Mutating a minibinder against a thioredoxin-like protein

The target is a thioredoxin-like fold domain-containing protein from the Bacteroidota/Chlorobiota group.

Target sequence, possibly a single domain of the protein: MKLELFYGITCPHCRVFKRLLKEVLPKYGGKFELKETLVSSPVGWIKSFKLGIHAVPVLLMNDEIIFRSLPTKEELINKLNERIIK

Starting minibinder, 83 residues: SMLAKLKALARRLRRLLRFKGSSKLMRMLLTQALKNAEEVIRLVETGVDVEEEDAERVVSEGMEVVKDAEEEKARVSGGKPNN

A model of the two together, with the target as the first chain:
């Protein structure tokens, strides 16, 4: 499964989300591949524009937005567990 | 140094933006790459901590746009060079 985090350089919540993902994802034995997309980069800017992403952080799973802001650890784990079952 | 690489990238992007034969999409990409590089330069010069990984990403992605823009310019100006 593909995860994509849209983030910005001076975004405190984005730094927390990156740290949270690094803590949680190893528990899943590589079931999730994380890509980080910088929204100020040329490609990232166009992609965020096409997806209607106006504020960061945003987390996508398989091209679907699953969080539009920083979740709690419990919320992240619950969402990932829900998606593994499907 | 990373600041030197960012400033060199910004200079190349500015030169490419002066080429009037660029497509609209290419001009948008060049403009955004330049804004991205200039923002990081400004942050570093004002003492804001920027992670090395993020600065490296700005340089590498900006250079991809430079490469693509140079290839388009060669194609528009008389064909792609063979080497």

All structures here are computer models, and every effect on binding is a prediction drawn from them, with nothing measured.

What happens in the first round, which mutates binder leucine 29 to phenylalanine? The variant ranks lower than the starting design. Leu29, in the binder's second helix, rests against the target's Pro42 and Ile46. A rigid aromatic ring may fit this nonpolar patch less well, though the variant's placement is too uncertain to show it. The starting design remains the baseline, the best design so far, on which the next round builds.

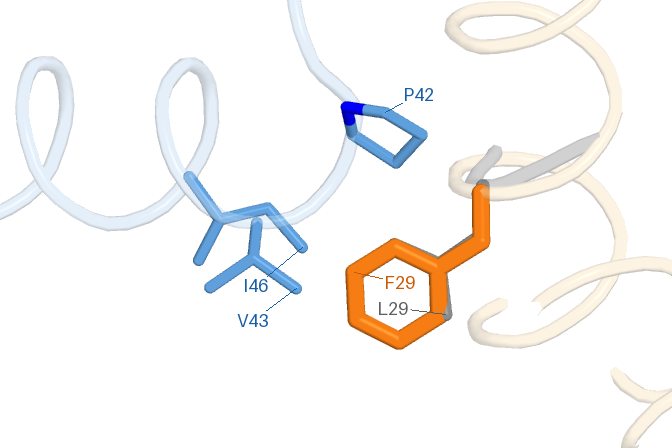
Leucine 29 to phenylalanine, laid onto the earlier pose, with the old side chain gray, the new one orange and target Pro42, Val43 and Ile46 blue. Only one of the repeated predictions is pictured each time, with dashes for its possible hydrogen bonds; only those that persist from model to model count as bonds in the text.

How does the binder fare with glutamine 32 to arginine and valine 48 to phenylalanine? This pair is expected to help, and both mutations enter the baseline. In helix 2, Arg32 keeps the glutamine's packing against target Pro42 and Trp45 but gives up its hydrogen bond to the backbone of target Ser40. In the binder's loop, Val48 had no lasting contact, whereas Phe48 reaches target Thr10. Elsewhere, binder Leu29 leaves target Ile46, and binder Arg57 comes near the similarly charged target Lys18. The added loop contact may outweigh these costs, but this round cannot separate the two mutations.

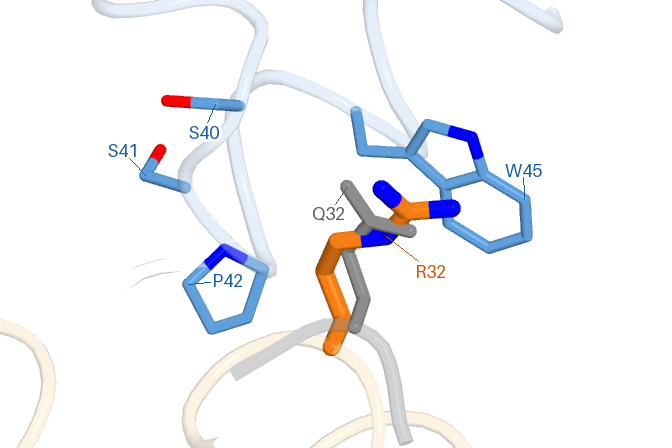
Glutamine 32 to arginine, with target Ser40, Ser41, Pro42 and Trp45.

What comes of changing aspartate 54 to methionine and arginine 57 to asparagine, both in the binder's third helix? The design ranks far lower, and the baseline stands. Both original residues hydrogen-bond to target Tyr7. Asp54 also lies against target Tyr7 and Ile9 and forms a salt bridge with target Lys18, while Arg57 forms one with target Glu36. The variant cannot be placed reliably, but neutral side chains cannot keep either charge pair, which plausibly contributes to the drop.

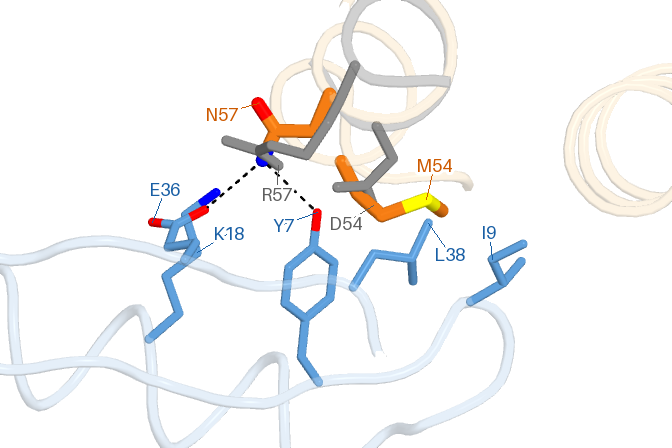
Aspartate 54 to methionine and arginine 57 to asparagine, with target Tyr7, Ile9, Lys18, Glu36 and Leu38.

Where does the binder land with phenylalanine 48 to valine and glutamate 61 to aspartate? It ranks lower, so neither is kept. In the baseline, Phe48 touches target Thr10, and Glu61 in helix 3 hydrogen-bonds to target Ser41. Both replacements are shorter and might fall short of those partners, although there is no dependable model of the new contacts.

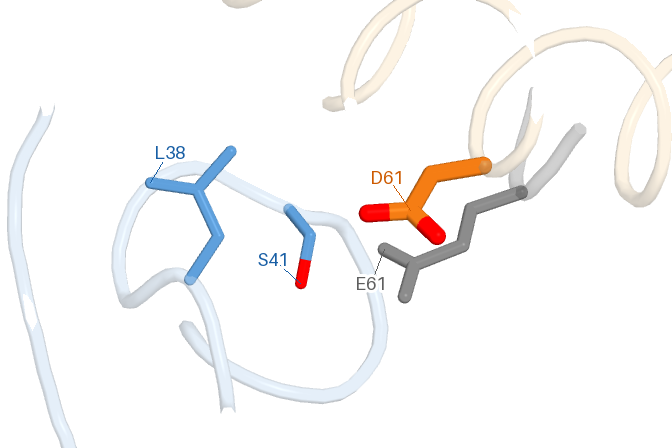
Glutamate 61 to aspartate, beside target Leu38 and Ser41.

What about glutamate 53 to aspartate together with aspartate 54 to histidine? These binder mutations are expected to hurt badly and are dropped. Glu53 sits near target Glu36, another negative charge, so shortening it could ease repulsion. Histidine, however, is bulkier than Asp54 and lacks the negative charge that pairs with target Lys18. The new arrangement is uncertain. Both variants that replace Asp54 have fallen steeply, which suggests it matters, though neither changes it alone.

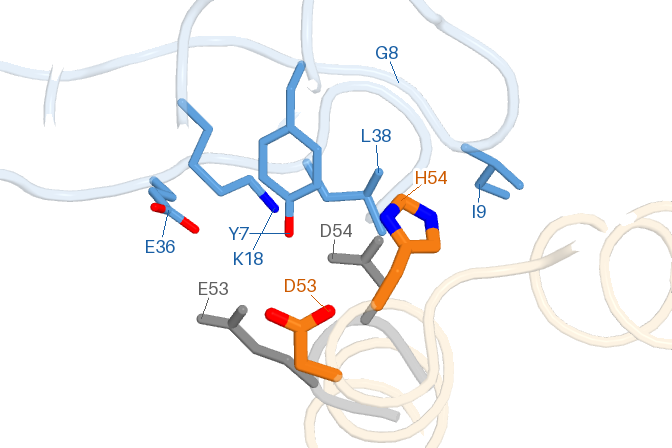
Glutamate 53 to aspartate and aspartate 54 to histidine, with target Tyr7, Gly8, Ile9, Lys18, Glu36 and Leu38.

How does binder phenylalanine 48 to glutamine compare with the baseline? It ranks far lower, and Phe48 stays. A flexible polar side chain replaces the ring that lay against target Thr10, and the binder no longer settles into a clear position. As the only mutation in this round, it points to the broad nonpolar face of the ring as an important support.

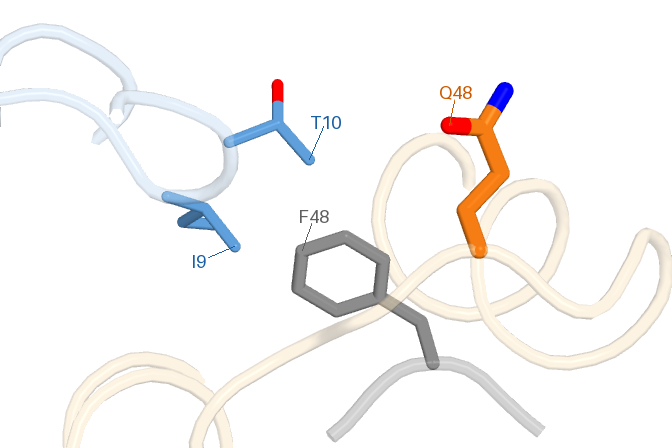
Phenylalanine 48 to glutamine, near target Ile9 and Thr10.

What does binder leucine 29 to methionine do? The ranking is about the same, so the baseline keeps leucine. Leu29 now touches only target Pro42, while the longer methionine also reaches target Ile46. Meanwhile, binder Arg57 moves away from the like charge of target Lys18, but binder Asp54 approaches that of target Glu36. The extra packing brings no evident net benefit.

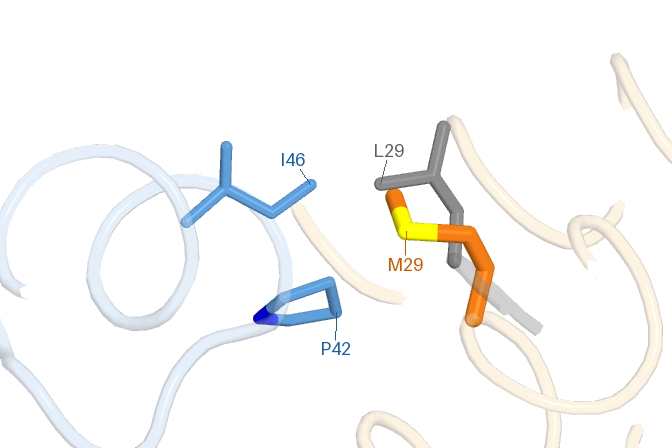
Leucine 29 to methionine, with target Pro42 and Ile46.

What follows from arginine 32 to histidine plus phenylalanine 48 to serine in the binder? Together they are expected to hurt a great deal, and neither carries forward. Arg32 lay along target Pro42 and Trp45, and Phe48 against target Thr10, but where their replacements sit is unclear. Small, polar serine could account for much of the loss, given the glutamine result at that position, though histidine may share the blame.

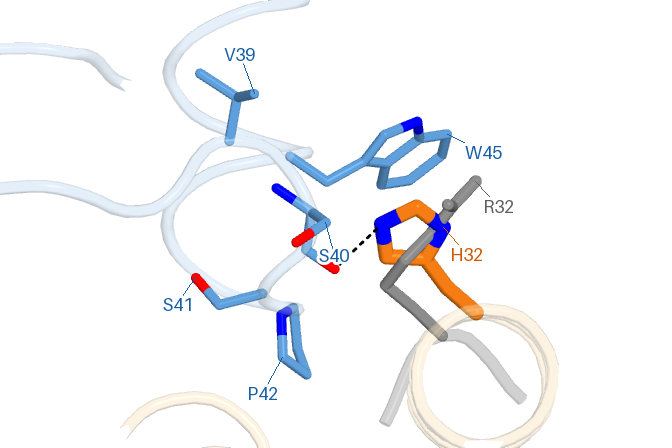
Arginine 32 to histidine, alongside target Val39, Ser40, Ser41, Pro42 and Trp45.

How does asparagine 36 to glutamate, in the binder's second helix, turn out? It ranks higher and becomes the baseline. Asn36 touched and hydrogen-bonded to target Ser40. The binder's new Glu36 keeps both interactions, and it also packs against target Ser41 and hydrogen-bonds to its backbone. Binder Arg57 gains contact with target Leu38 too. Glutamate is longer and its carboxylate is a good hydrogen-bond acceptor, which probably lets it engage more of this target loop.

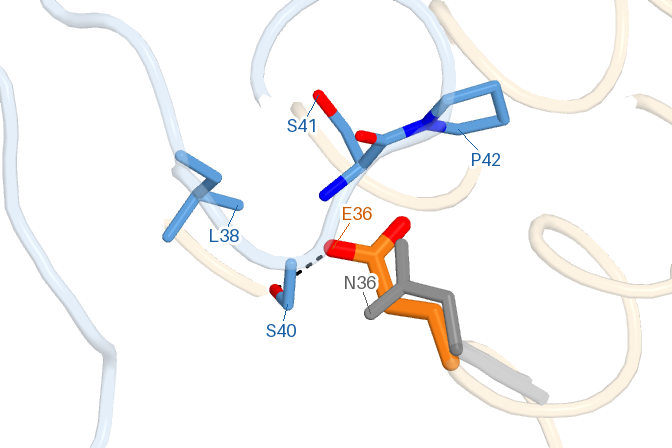
Asparagine 36 to glutamate, with target Leu38, Ser40, Ser41 and Pro42.

On this baseline, what is the effect of binder leucine 29 to methionine? The mutation is now expected to help, and it is carried forward. Both side chains touch only target Pro42, so the contacts do not explain the gain. The same mutation made little difference before the binder had Glu36, which suggests that its value depends on the surrounding sequence.

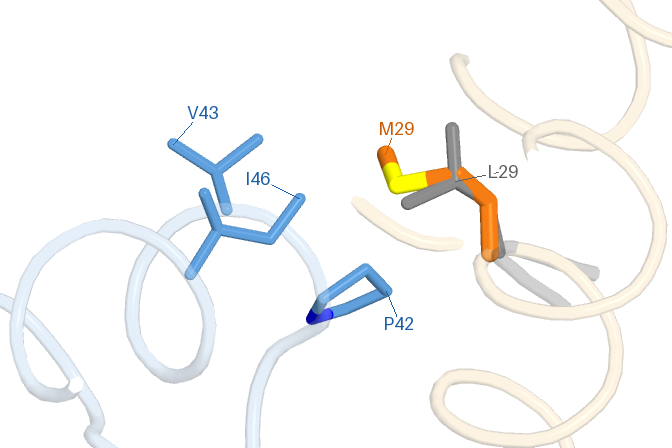
Leucine 29 to methionine, near target Pro42, Val43 and Ile46.

What happens on mutating binder glutamate 61 to histidine? The variant ranks far lower and is set aside. Glu61 only grazes target Ser41 in this baseline, and histidine does the same, but binder Ala33 loses its packing against target Pro42. The ring or the lost charge may shift how the helices sit, although such small contact changes do not fully account for so large a fall.

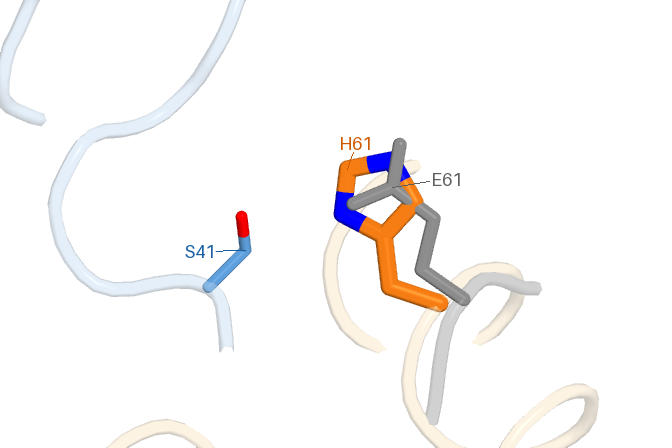
Glutamate 61 to histidine, beside target Ser41.

How does binder phenylalanine 48 to valine fare by itself? It is expected to hurt severely, leaving the baseline as it is. Phe48 here lies against both Thr10 and Arg15 of the target, while the valine variant has no trustworthy placement. Since valine is also nonpolar, hydrophobic character alone seems insufficient, and the reach and flat surface of the ring probably count.

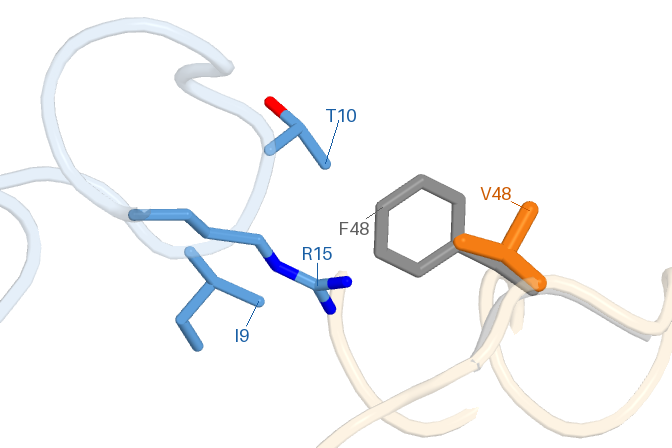
Phenylalanine 48 to valine, laid onto the earlier pose, with target Ile9, Thr10 and Arg15.

What do arginine 57 to lysine and asparagine 82 to serine do to the binder? They leave its rank essentially unchanged and are not adopted. Arg57 hydrogen-bonds to target Tyr7, forms a salt bridge with target Glu36 and touches target Leu38. Lysine keeps the Leu38 contact and trades the others for a hydrogen bond to the backbone of target Glu36. Binder position 82, in a loop, makes no consistent contact with either side chain.

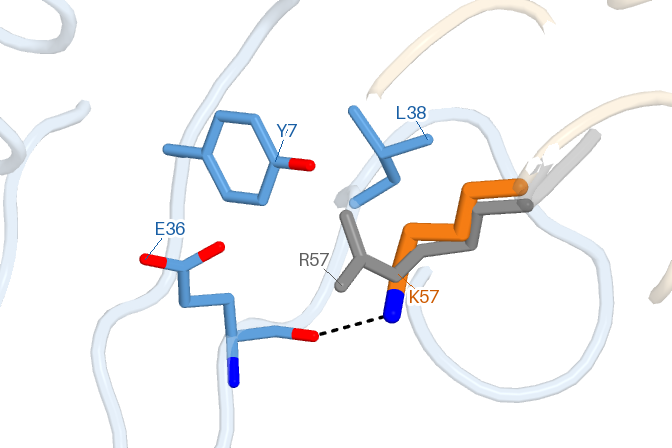
Arginine 57 to lysine, with target Tyr7, Glu36 and Leu38.

And what of binder arginine 57 to lysine alone? Again the design is about level with the baseline, which keeps arginine. Lys57 once more touches target Leu38 and bonds to the backbone of target Glu36. The serine in the previous round was therefore probably masking nothing, and the arginine's salt bridge and bond to target Tyr7 appear replaceable.

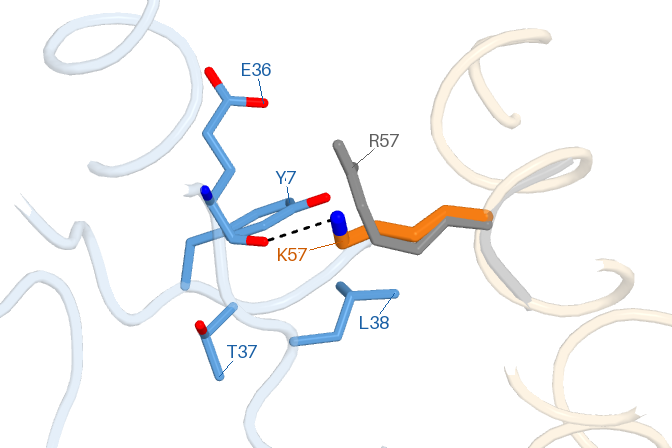
Arginine 57 to lysine, among target Tyr7, Glu36, Thr37 and Leu38.

Where does binder glycine 79 to lysine rank? It comes out about even and is not retained. The mutation adds a positive charge to a loop near the end of the chain, but neither residue holds a contact with the target, which fits the lack of effect.

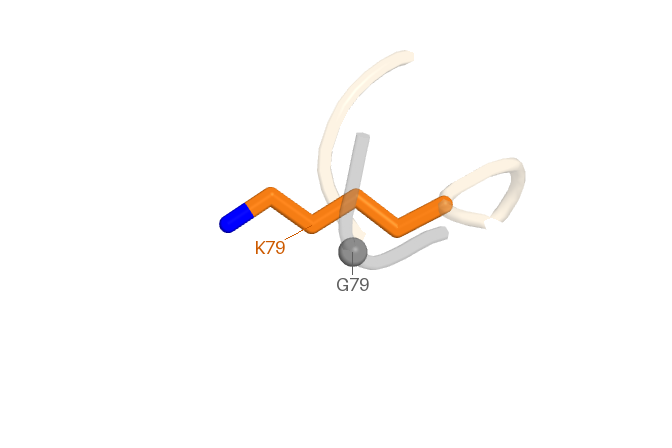
Glycine 79 to lysine, with no target residue close enough to draw.

What results from arginine 32 to lysine with glutamate 61 to lysine? The binder ranks far lower, and both mutations are discarded. Arg32 covered target Pro42 and Trp45, and Glu61 lightly brushed target Ser41, but the lysines cannot be located with confidence. Position 32 keeps its charge while position 61 reverses it. Together with the His61 result, this makes Lys61 the likelier cause, though the round does not isolate it.

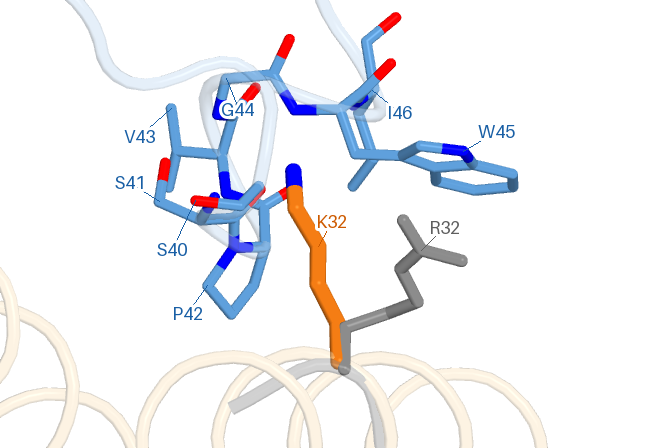
Arginine 32 to lysine, laid onto the earlier pose, with the target stretch from Ser40 to Ile46.

How does the binder do with arginine 32 to isoleucine and arginine 57 to tyrosine? The pair is expected to help and joins the baseline. Ile32 preserves the packing against target Pro42 and Trp45 with a wholly nonpolar side chain. Tyr57 gives up the arginine's links to target Tyr7 and Glu36, instead lying against target Thr37 and Leu38 and hydrogen-bonding to the Leu38 backbone. Binder Val65 also regains contact with target Pro42. Uncharged packing may suit these surfaces better, but neither mutation can be credited alone.

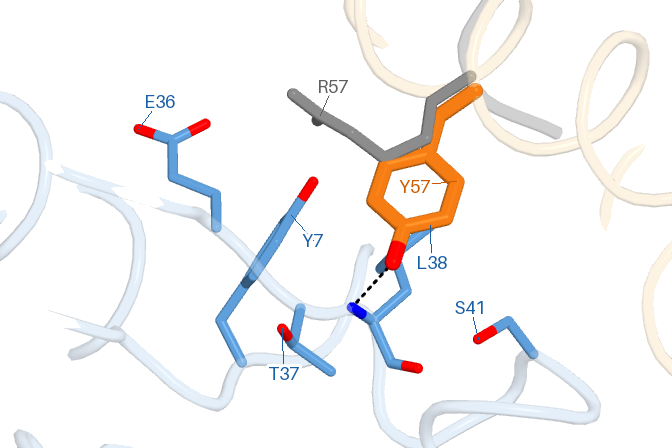
Arginine 57 to tyrosine, with target Tyr7, Glu36, Thr37, Leu38 and Ser41.

This baseline is the best design overall. It ranks far higher than the start and has a confidently predicted interface. It carries leucine 29 to methionine, glutamine 32 to isoleucine, asparagine 36 to glutamate, valine 48 to phenylalanine and arginine 57 to tyrosine.

Final sequence: SMLAKLKALARRLRRLLRFKGSSKLMRMMLTIALKEAEEVIRLVETGFDVEEEDAEYVVSEGMEVVKDAEEEKARVSGGKPNN

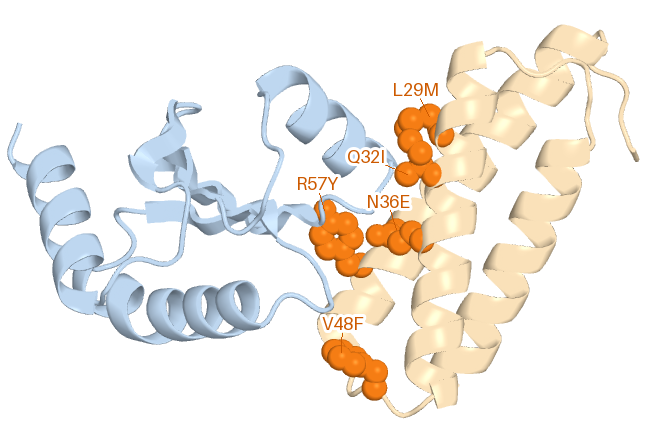
The whole final complex, with the target pale blue, the binder pale orange and the side chains that differ from the start as orange spheres.

For this target, the predictions favor nonpolar cover over its Pro42, Trp45 and Ile46, supplied by binder Met28, Met29, Ile32, Ala33 and Val65. Next to that patch, they favor glutamate at binder position 36, long enough to hydrogen-bond to target Ser40 and the Ser41 backbone, and another at position 61 near target Ser41. In the binder's loop, they favor a large aromatic side chain, Phe48, against target Thr10. Binder Asp54 looks worth keeping for its bonds to target Tyr7 and Lys18, although it was only changed in pairs. Binder position 57 accepts several long side chains that reach target Leu38, with tyrosine ranking highest when accompanied by Ile32.

In the binder, the predictions argue against phenylalanine at 29, smaller or polar residues at 48 and histidine at 61, and less directly against lysine at 61 or losing the negative charge at 54. Mutations at 79 and 82, which make no lasting contact with the target, are expected to do little for binding.